Client: The target is a SirA family protein from Pasteurellaceae, possibly a single domain of it. The site is a mostly helical surface that mixes hydrophobic and charged residues.

Target sequence: MPVLDLRRYHCPIPLLMTKDALEKLAKGHYLEIQFGNTSAVKDFEVLCKEMGYRIISCKKLTALNGQIEYEMKISN

Starting minibinder, 76 residues: SAEIAFLAKAFEERAAVAPTLKTPKLQRRVVQKHADRFAEHFGLDPNDGPDRRKIESAKRMLRPLLKIILLRLAAQ

Consultant: All structures and binding effects here are computed predictions, with no experimental measurement behind them. The starting design has no reliably placed binding pose. Each variant is compared with the parent, meaning the best design so far, and every mutation is in the binder.

Client: What does Phe42 to Leu do, in helix 2?

Consultant: It is favored by the calculation and becomes the parent. Leu42 makes no lasting contact with the target, so contacts don't explain the gain. The smaller side chain may alter how the binder's own helices fit together.

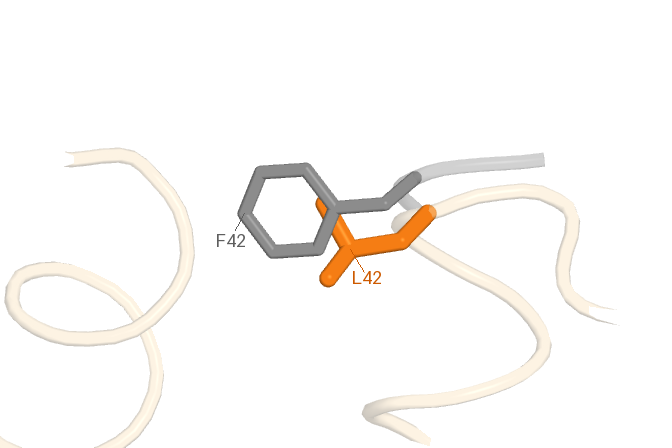
Phe42 to Leu, with no target residue near enough to draw; close-ups show the old side chain in gray, the new in orange and target residues in blue. Dashes in these pictures mark polar contacts in a single prediction; the discussion ignores those that don't recur across predictions.

Client: And Ala8 to Trp, in helix 1?

Consultant: Predicted binding is much weaker. Ala8 just grazes the target's Pro12, Ile13 and Leu16, and with Trp the binder has no dependable pose. There is probably too little room for an indole ring.

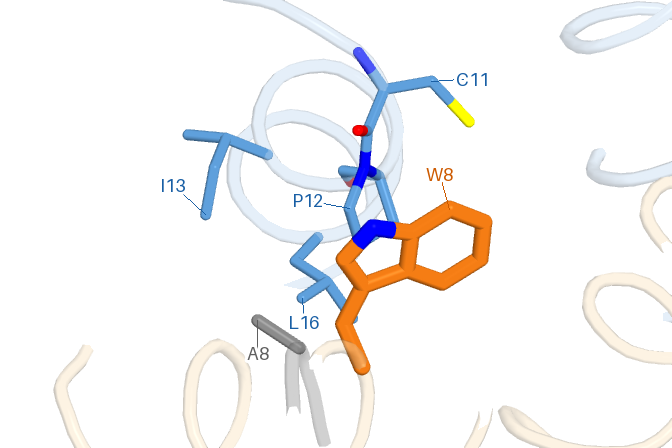
Ala8 to Trp, overlaid on the parent's pose beside target Cys11, Pro12, Ile13 and Leu16.

Client: What about Leu71 to Trp, in helix 3?

Consultant: The modelled interaction gets weaker. Leu71 lightly brushes the target's Lys42 and Val46. A larger side chain could in principle cover more of them, but the pose becomes uncertain.

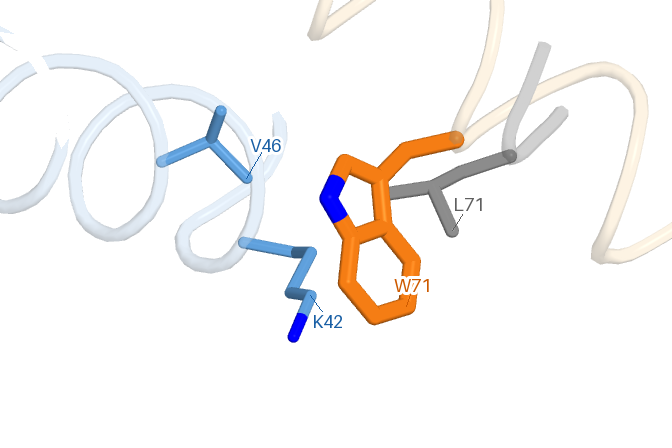
Leu71 to Trp, near target Lys42 and Val46.

Client: How does Phe11 to Met fare, in helix 1?

Consultant: It is disfavored by the calculation. Phe11 rests against the target's loop residue Cys11 and the adjoining Pro12, while the Met variant cannot be placed reliably. A flexible chain may match proline's ring less well than a flat aromatic face does.

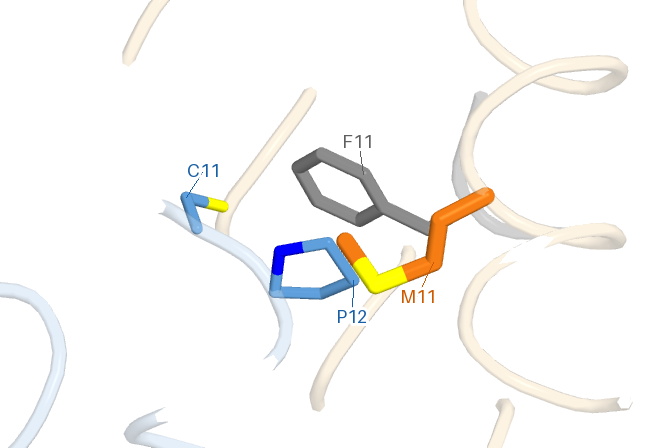
Phe11 to Met, beside target Cys11 and Pro12.

Client: Suppose helix 3 takes Pro64 to Trp, Leu65 to Val and Arg72 to Leu together?

Consultant: That is predicted to destabilize the complex greatly. In the parent, Pro64 lies against target Leu47, Glu50 and Met51, Leu65 skims target Pro12, Leu15 and Leu16, and Arg72 forms a salt bridge with target Asp43. No clear pose remains, and the loss can't be assigned to any one mutation.

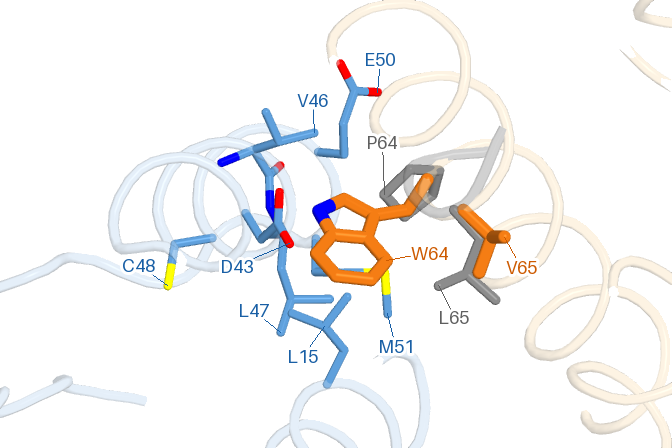
Pro64 to Trp and Leu65 to Val, overlaid on the parent's pose near target Leu15, Leu47, Glu50 and Met51.

Client: What happens with Ile68 to Ala, also in helix 3?

Consultant: The modelled interaction gets far weaker. Ile68 presses against the target's Asp43 and Val46, and with Ala the placement is unreliable. A lone methyl group likely leaves that space unfilled.

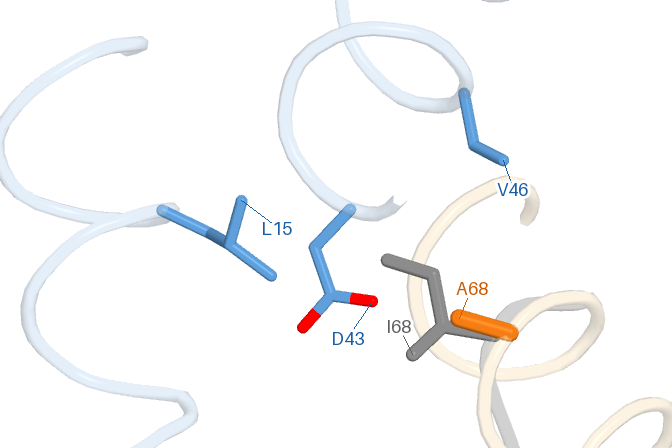
Ile68 to Ala, overlaid on the parent's pose with target Leu15, Asp43 and Val46.

Client: And Ile68 to His?

Consultant: The calculation strongly disfavors it. The fit against target Asp43 and Val46 gives way to an uncertain pose. Histidine has bulk, but its flat, polar ring seems a poor substitute for a branched hydrocarbon.

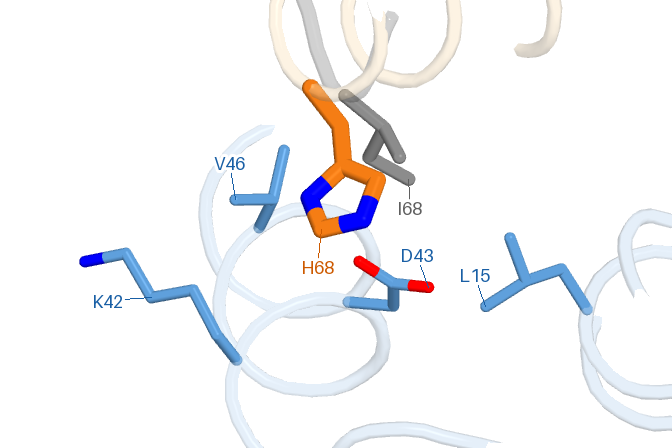
Ile68 to His, overlaid on the parent's pose with target Leu15, Lys42, Asp43 and Val46.

Client: What does Leu71 to Ala give?

Consultant: Predicted binding is weaker, and the pose is no longer well defined. Leucine's light touch on target Lys42 and Val46 may matter, or it may support the binder's own fold.

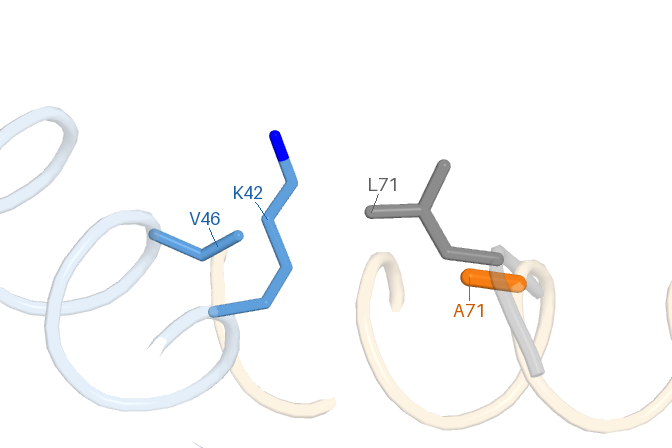
Leu71 to Ala, near target Lys42 and Val46.

Client: And Leu71 to Tyr?

Consultant: This is disfavored too, with no trustworthy pose. As Ala, Trp and Tyr all fall short, a medium aliphatic side chain appears to suit the spot beside target Lys42 and Val46.

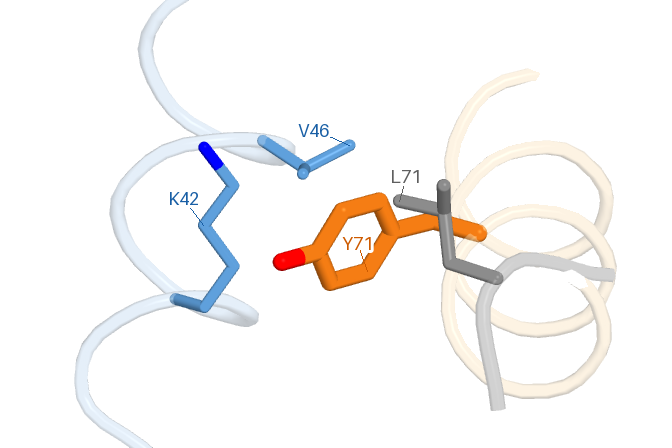
Leu71 to Tyr, near target Lys42 and Val46.

Client: How about Arg72 to His?

Consultant: It is predicted to destabilize the complex severely. Arg72 pairs with target Asp43, whereas the His variant has no settled placement. Histidine is shorter and mostly neutral, so it probably cannot replace that salt bridge.

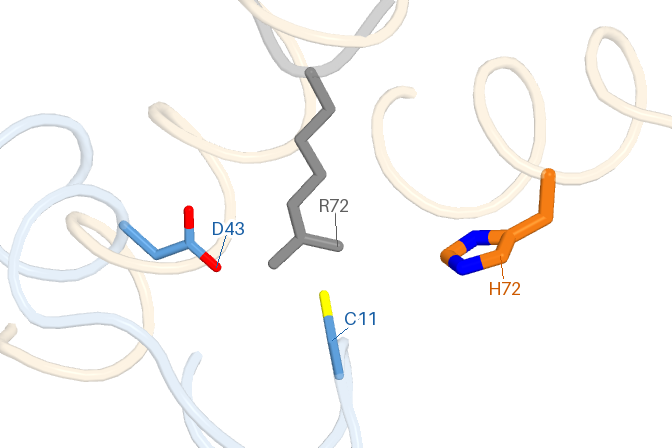
Arg72 to His, overlaid on the parent's pose with target Cys11 and Asp43.

Client: What about Pro64 to Thr?

Consultant: Predicted binding is much stronger, and this variant becomes the parent. Thr64 keeps proline's contacts with target Leu47 and Glu50 and trades Met51 for Val46. Threonine restores the backbone NH that proline lacks, which may make helix 3 more regular while keeping the side chain compact.

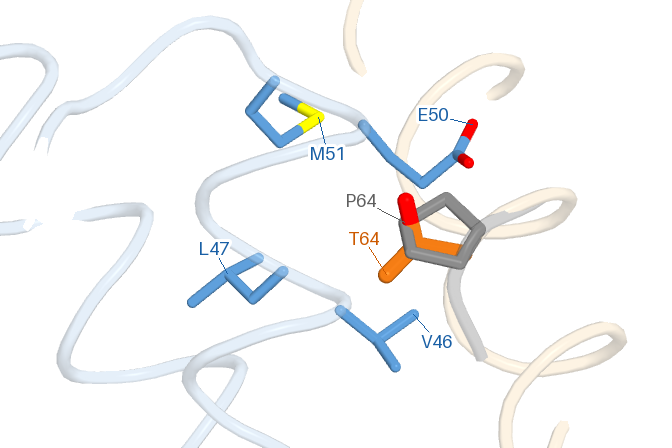
Pro64 to Thr, among target Val46, Leu47, Glu50 and Met51.

Client: What comes of Lys25 to Arg and Lys33 to Met in helix 2, with Asn47 to Gly in a loop?

Consultant: The modelled interaction gets stronger, and all three pass into the new parent. None of these positions has a steady contact with the target before or after, though the binder's Arg72 gains one with target Cys11. The effect is presumably indirect, and no single mutation can take the credit.

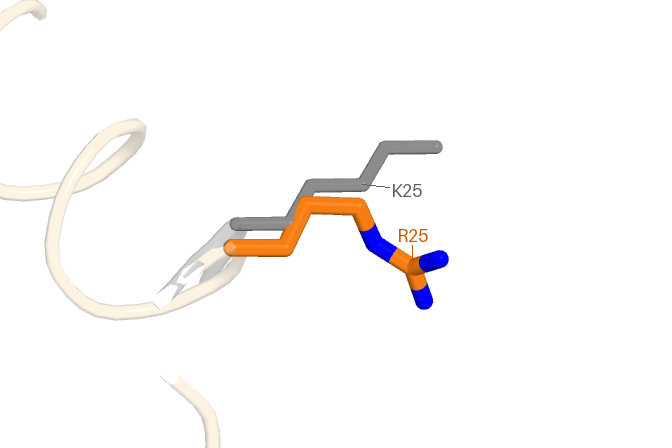
Lys25 to Arg, with no target residue close enough to show.

Client: And Lys67 to Ser, in helix 3?

Consultant: It is heavily disfavored by the calculation. Lys67 lays its chain along target Val46 and makes a salt bridge with Glu50, while Ser67 keeps neither contact. Serine has no charge and apparently too little reach.

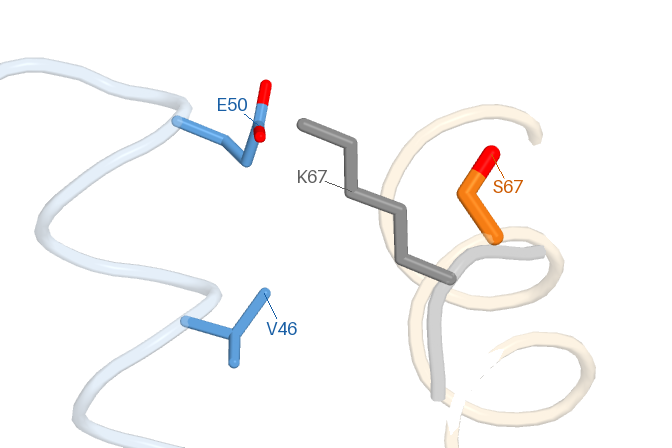
Lys67 to Ser, beside target Val46 and Glu50.

Client: What does Ile68 to Pro do?

Consultant: Predicted binding is far weaker, with no credible pose. Proline probably gives up isoleucine's fit against target Asp43 and Val46, and may also distort helix 3.

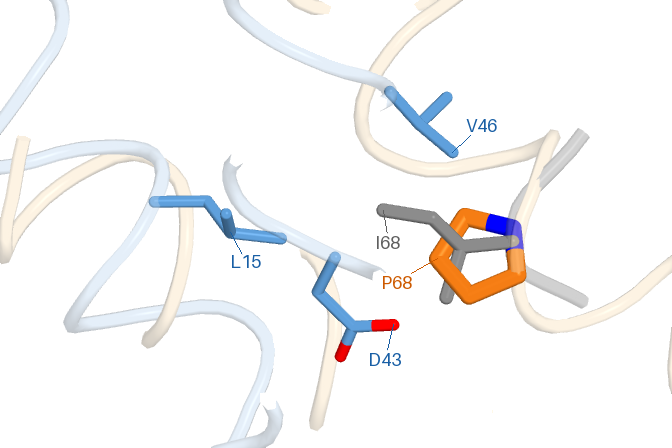
Ile68 to Pro, overlaid on the parent's pose with target Leu15, Asp43 and Val46.

Client: How does Phe11 to Leu fare?

Consultant: The modelled interaction weakens sharply. Without the ring against target Cys11 and Pro12, the binder's position is uncertain. Together with the Met result, this suggests that hydrophobicity alone is not enough here.

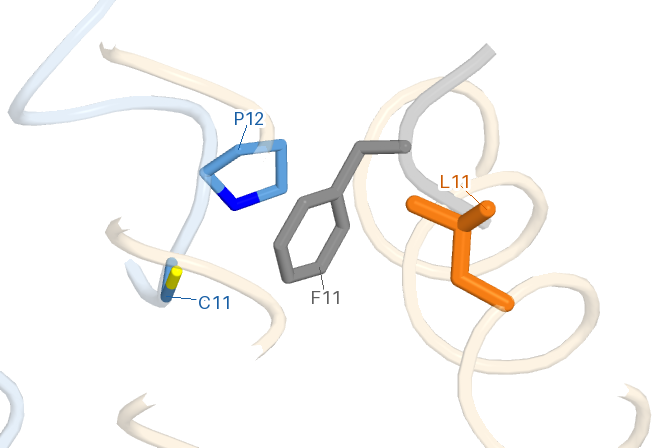
Phe11 to Leu, overlaid on the parent's pose with target Cys11 and Pro12.

Client: Suppose Ala8 to Gly and Phe11 to Trp come with Ser57 to Asp, in helix 3?

Consultant: The combination is predicted to destabilize the complex. Gly8 still grazes target Pro12 and Leu16 but loses Ile13, and Trp11 stays against target Cys11 and Pro12. Ser57 hydrogen-bonds to target Glu23, whereas Asp57 puts a negative charge beside that carboxylate. Repulsion is a plausible cause, but its effect can't be separated from the other two mutations.

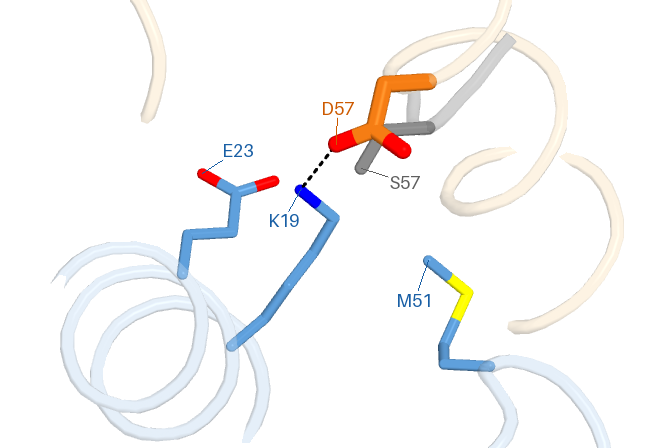
Ser57 to Asp, with target Lys19, Glu23 and Met51.

Client: What about Ile68 to Phe?

Consultant: The calculation disfavors it by a wide margin and gives no reliable pose. Phenylalanine is hydrophobic, but its ring may be too large for the space isoleucine fills against target Asp43 and Val46.

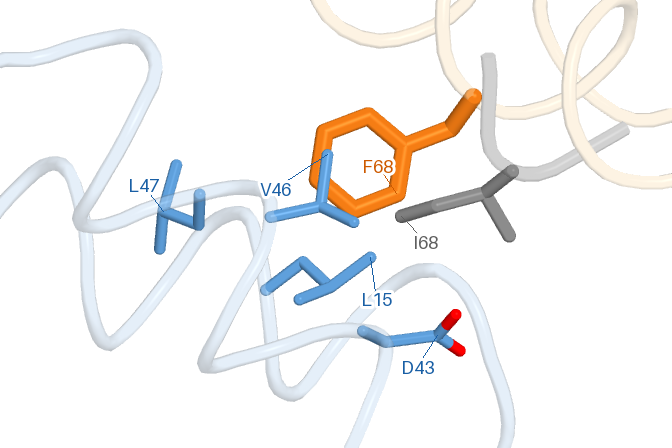
Ile68 to Phe, among target Leu15, Asp43, Val46 and Leu47.

Client: And Ile68 to Asn?

Consultant: Predicted binding is again much weaker, and the placement doubtful. Asparagine is close to isoleucine in size, but its polar amide likely suits target Val46 poorly. This position seems to need both isoleucine's shape and its nonpolar character.

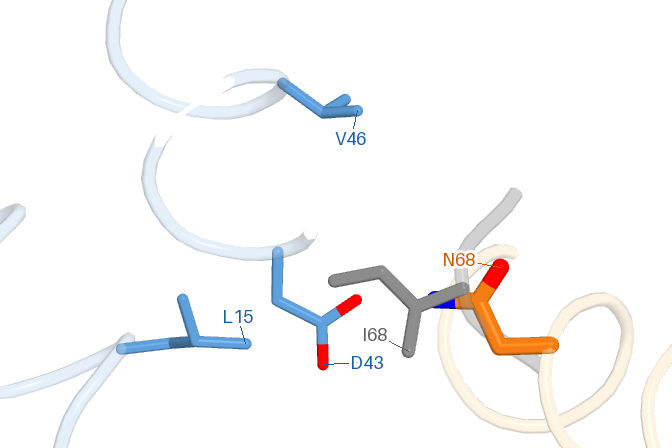
Ile68 to Asn, near target Leu15, Asp43 and Val46.

Client: What happens with Lys67 to Leu?

Consultant: It is predicted to destabilize the complex greatly, leaving no definite pose. Leucine could offer hydrocarbon to target Val46, but cannot form lysine's salt bridge with Glu50. Alongside the Ser result, that points to a need for a long, positive side chain.

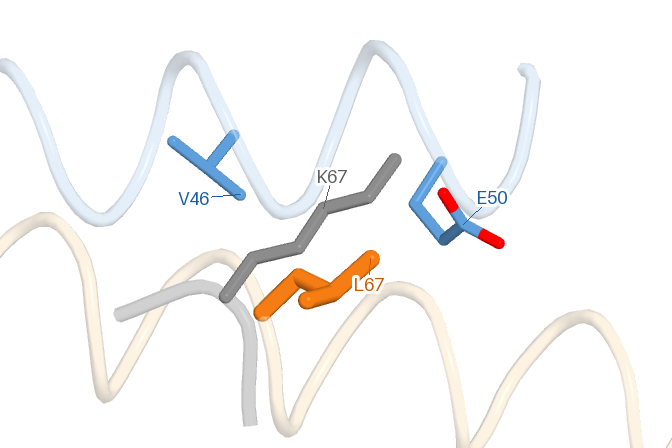
Lys67 to Leu, overlaid on the parent's pose with target Val46 and Glu50.

Client: Which design comes out best overall?

Consultant: The one carrying Lys25 to Arg, Lys33 to Met, Phe42 to Leu, Asn47 to Gly and Pro64 to Thr. Its predicted binding is far stronger than the starting design's, and its interface is modelled with confidence.

Final sequence: SAEIAFLAKAFEERAAVAPTLKTPRLQRRVVQMHADRFAEHLGLDPGDGPDRRKIESAKRMLRTLLKIILLRLAAQ

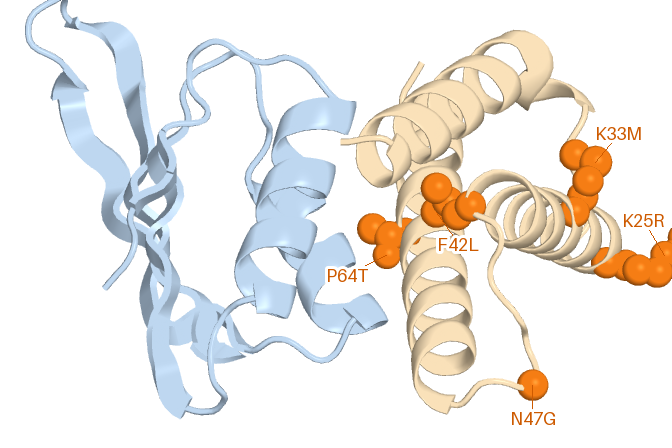
The final complex, with the target in pale blue, the binder in pale orange and side chains that differ from the start as orange spheres.

Client: So what does this target want from a binder?

Consultant: The predictions favor a hydrophobic center bordered by positive charges, mostly from helix 3. The binder's Met61 contacts target Leu15, Leu16, Lys19 and Leu47, a compact Thr64 meets Val46, Leu47 and Glu50, and Ile68 fits against Asp43 and Val46. Around them, the binder's Arg63 and Lys67 pair with target Glu50, Arg72 pairs with Asp43, Arg60 leans on Met51, and Ser57 hydrogen-bonds to Glu23. From helix 1, Ile4 and Leu7 cover target Leu16, and aromatic Phe11 covers Cys11 and Pro12. Binder positions 4, 7, 60, 61 and 63 are never varied, so their roles rest on modelled contacts alone.

The predictions also favor keeping the binder's Ala8 small and Leu71 aliphatic and medium-sized. They argue against proline at 64 or 68, losing the positive charge at 67 or 72, swapping Phe11 for Met or Leu, and making Ile68 smaller, polar or aromatic. More tentatively, they discourage an acidic side chain next to the target's Glu23.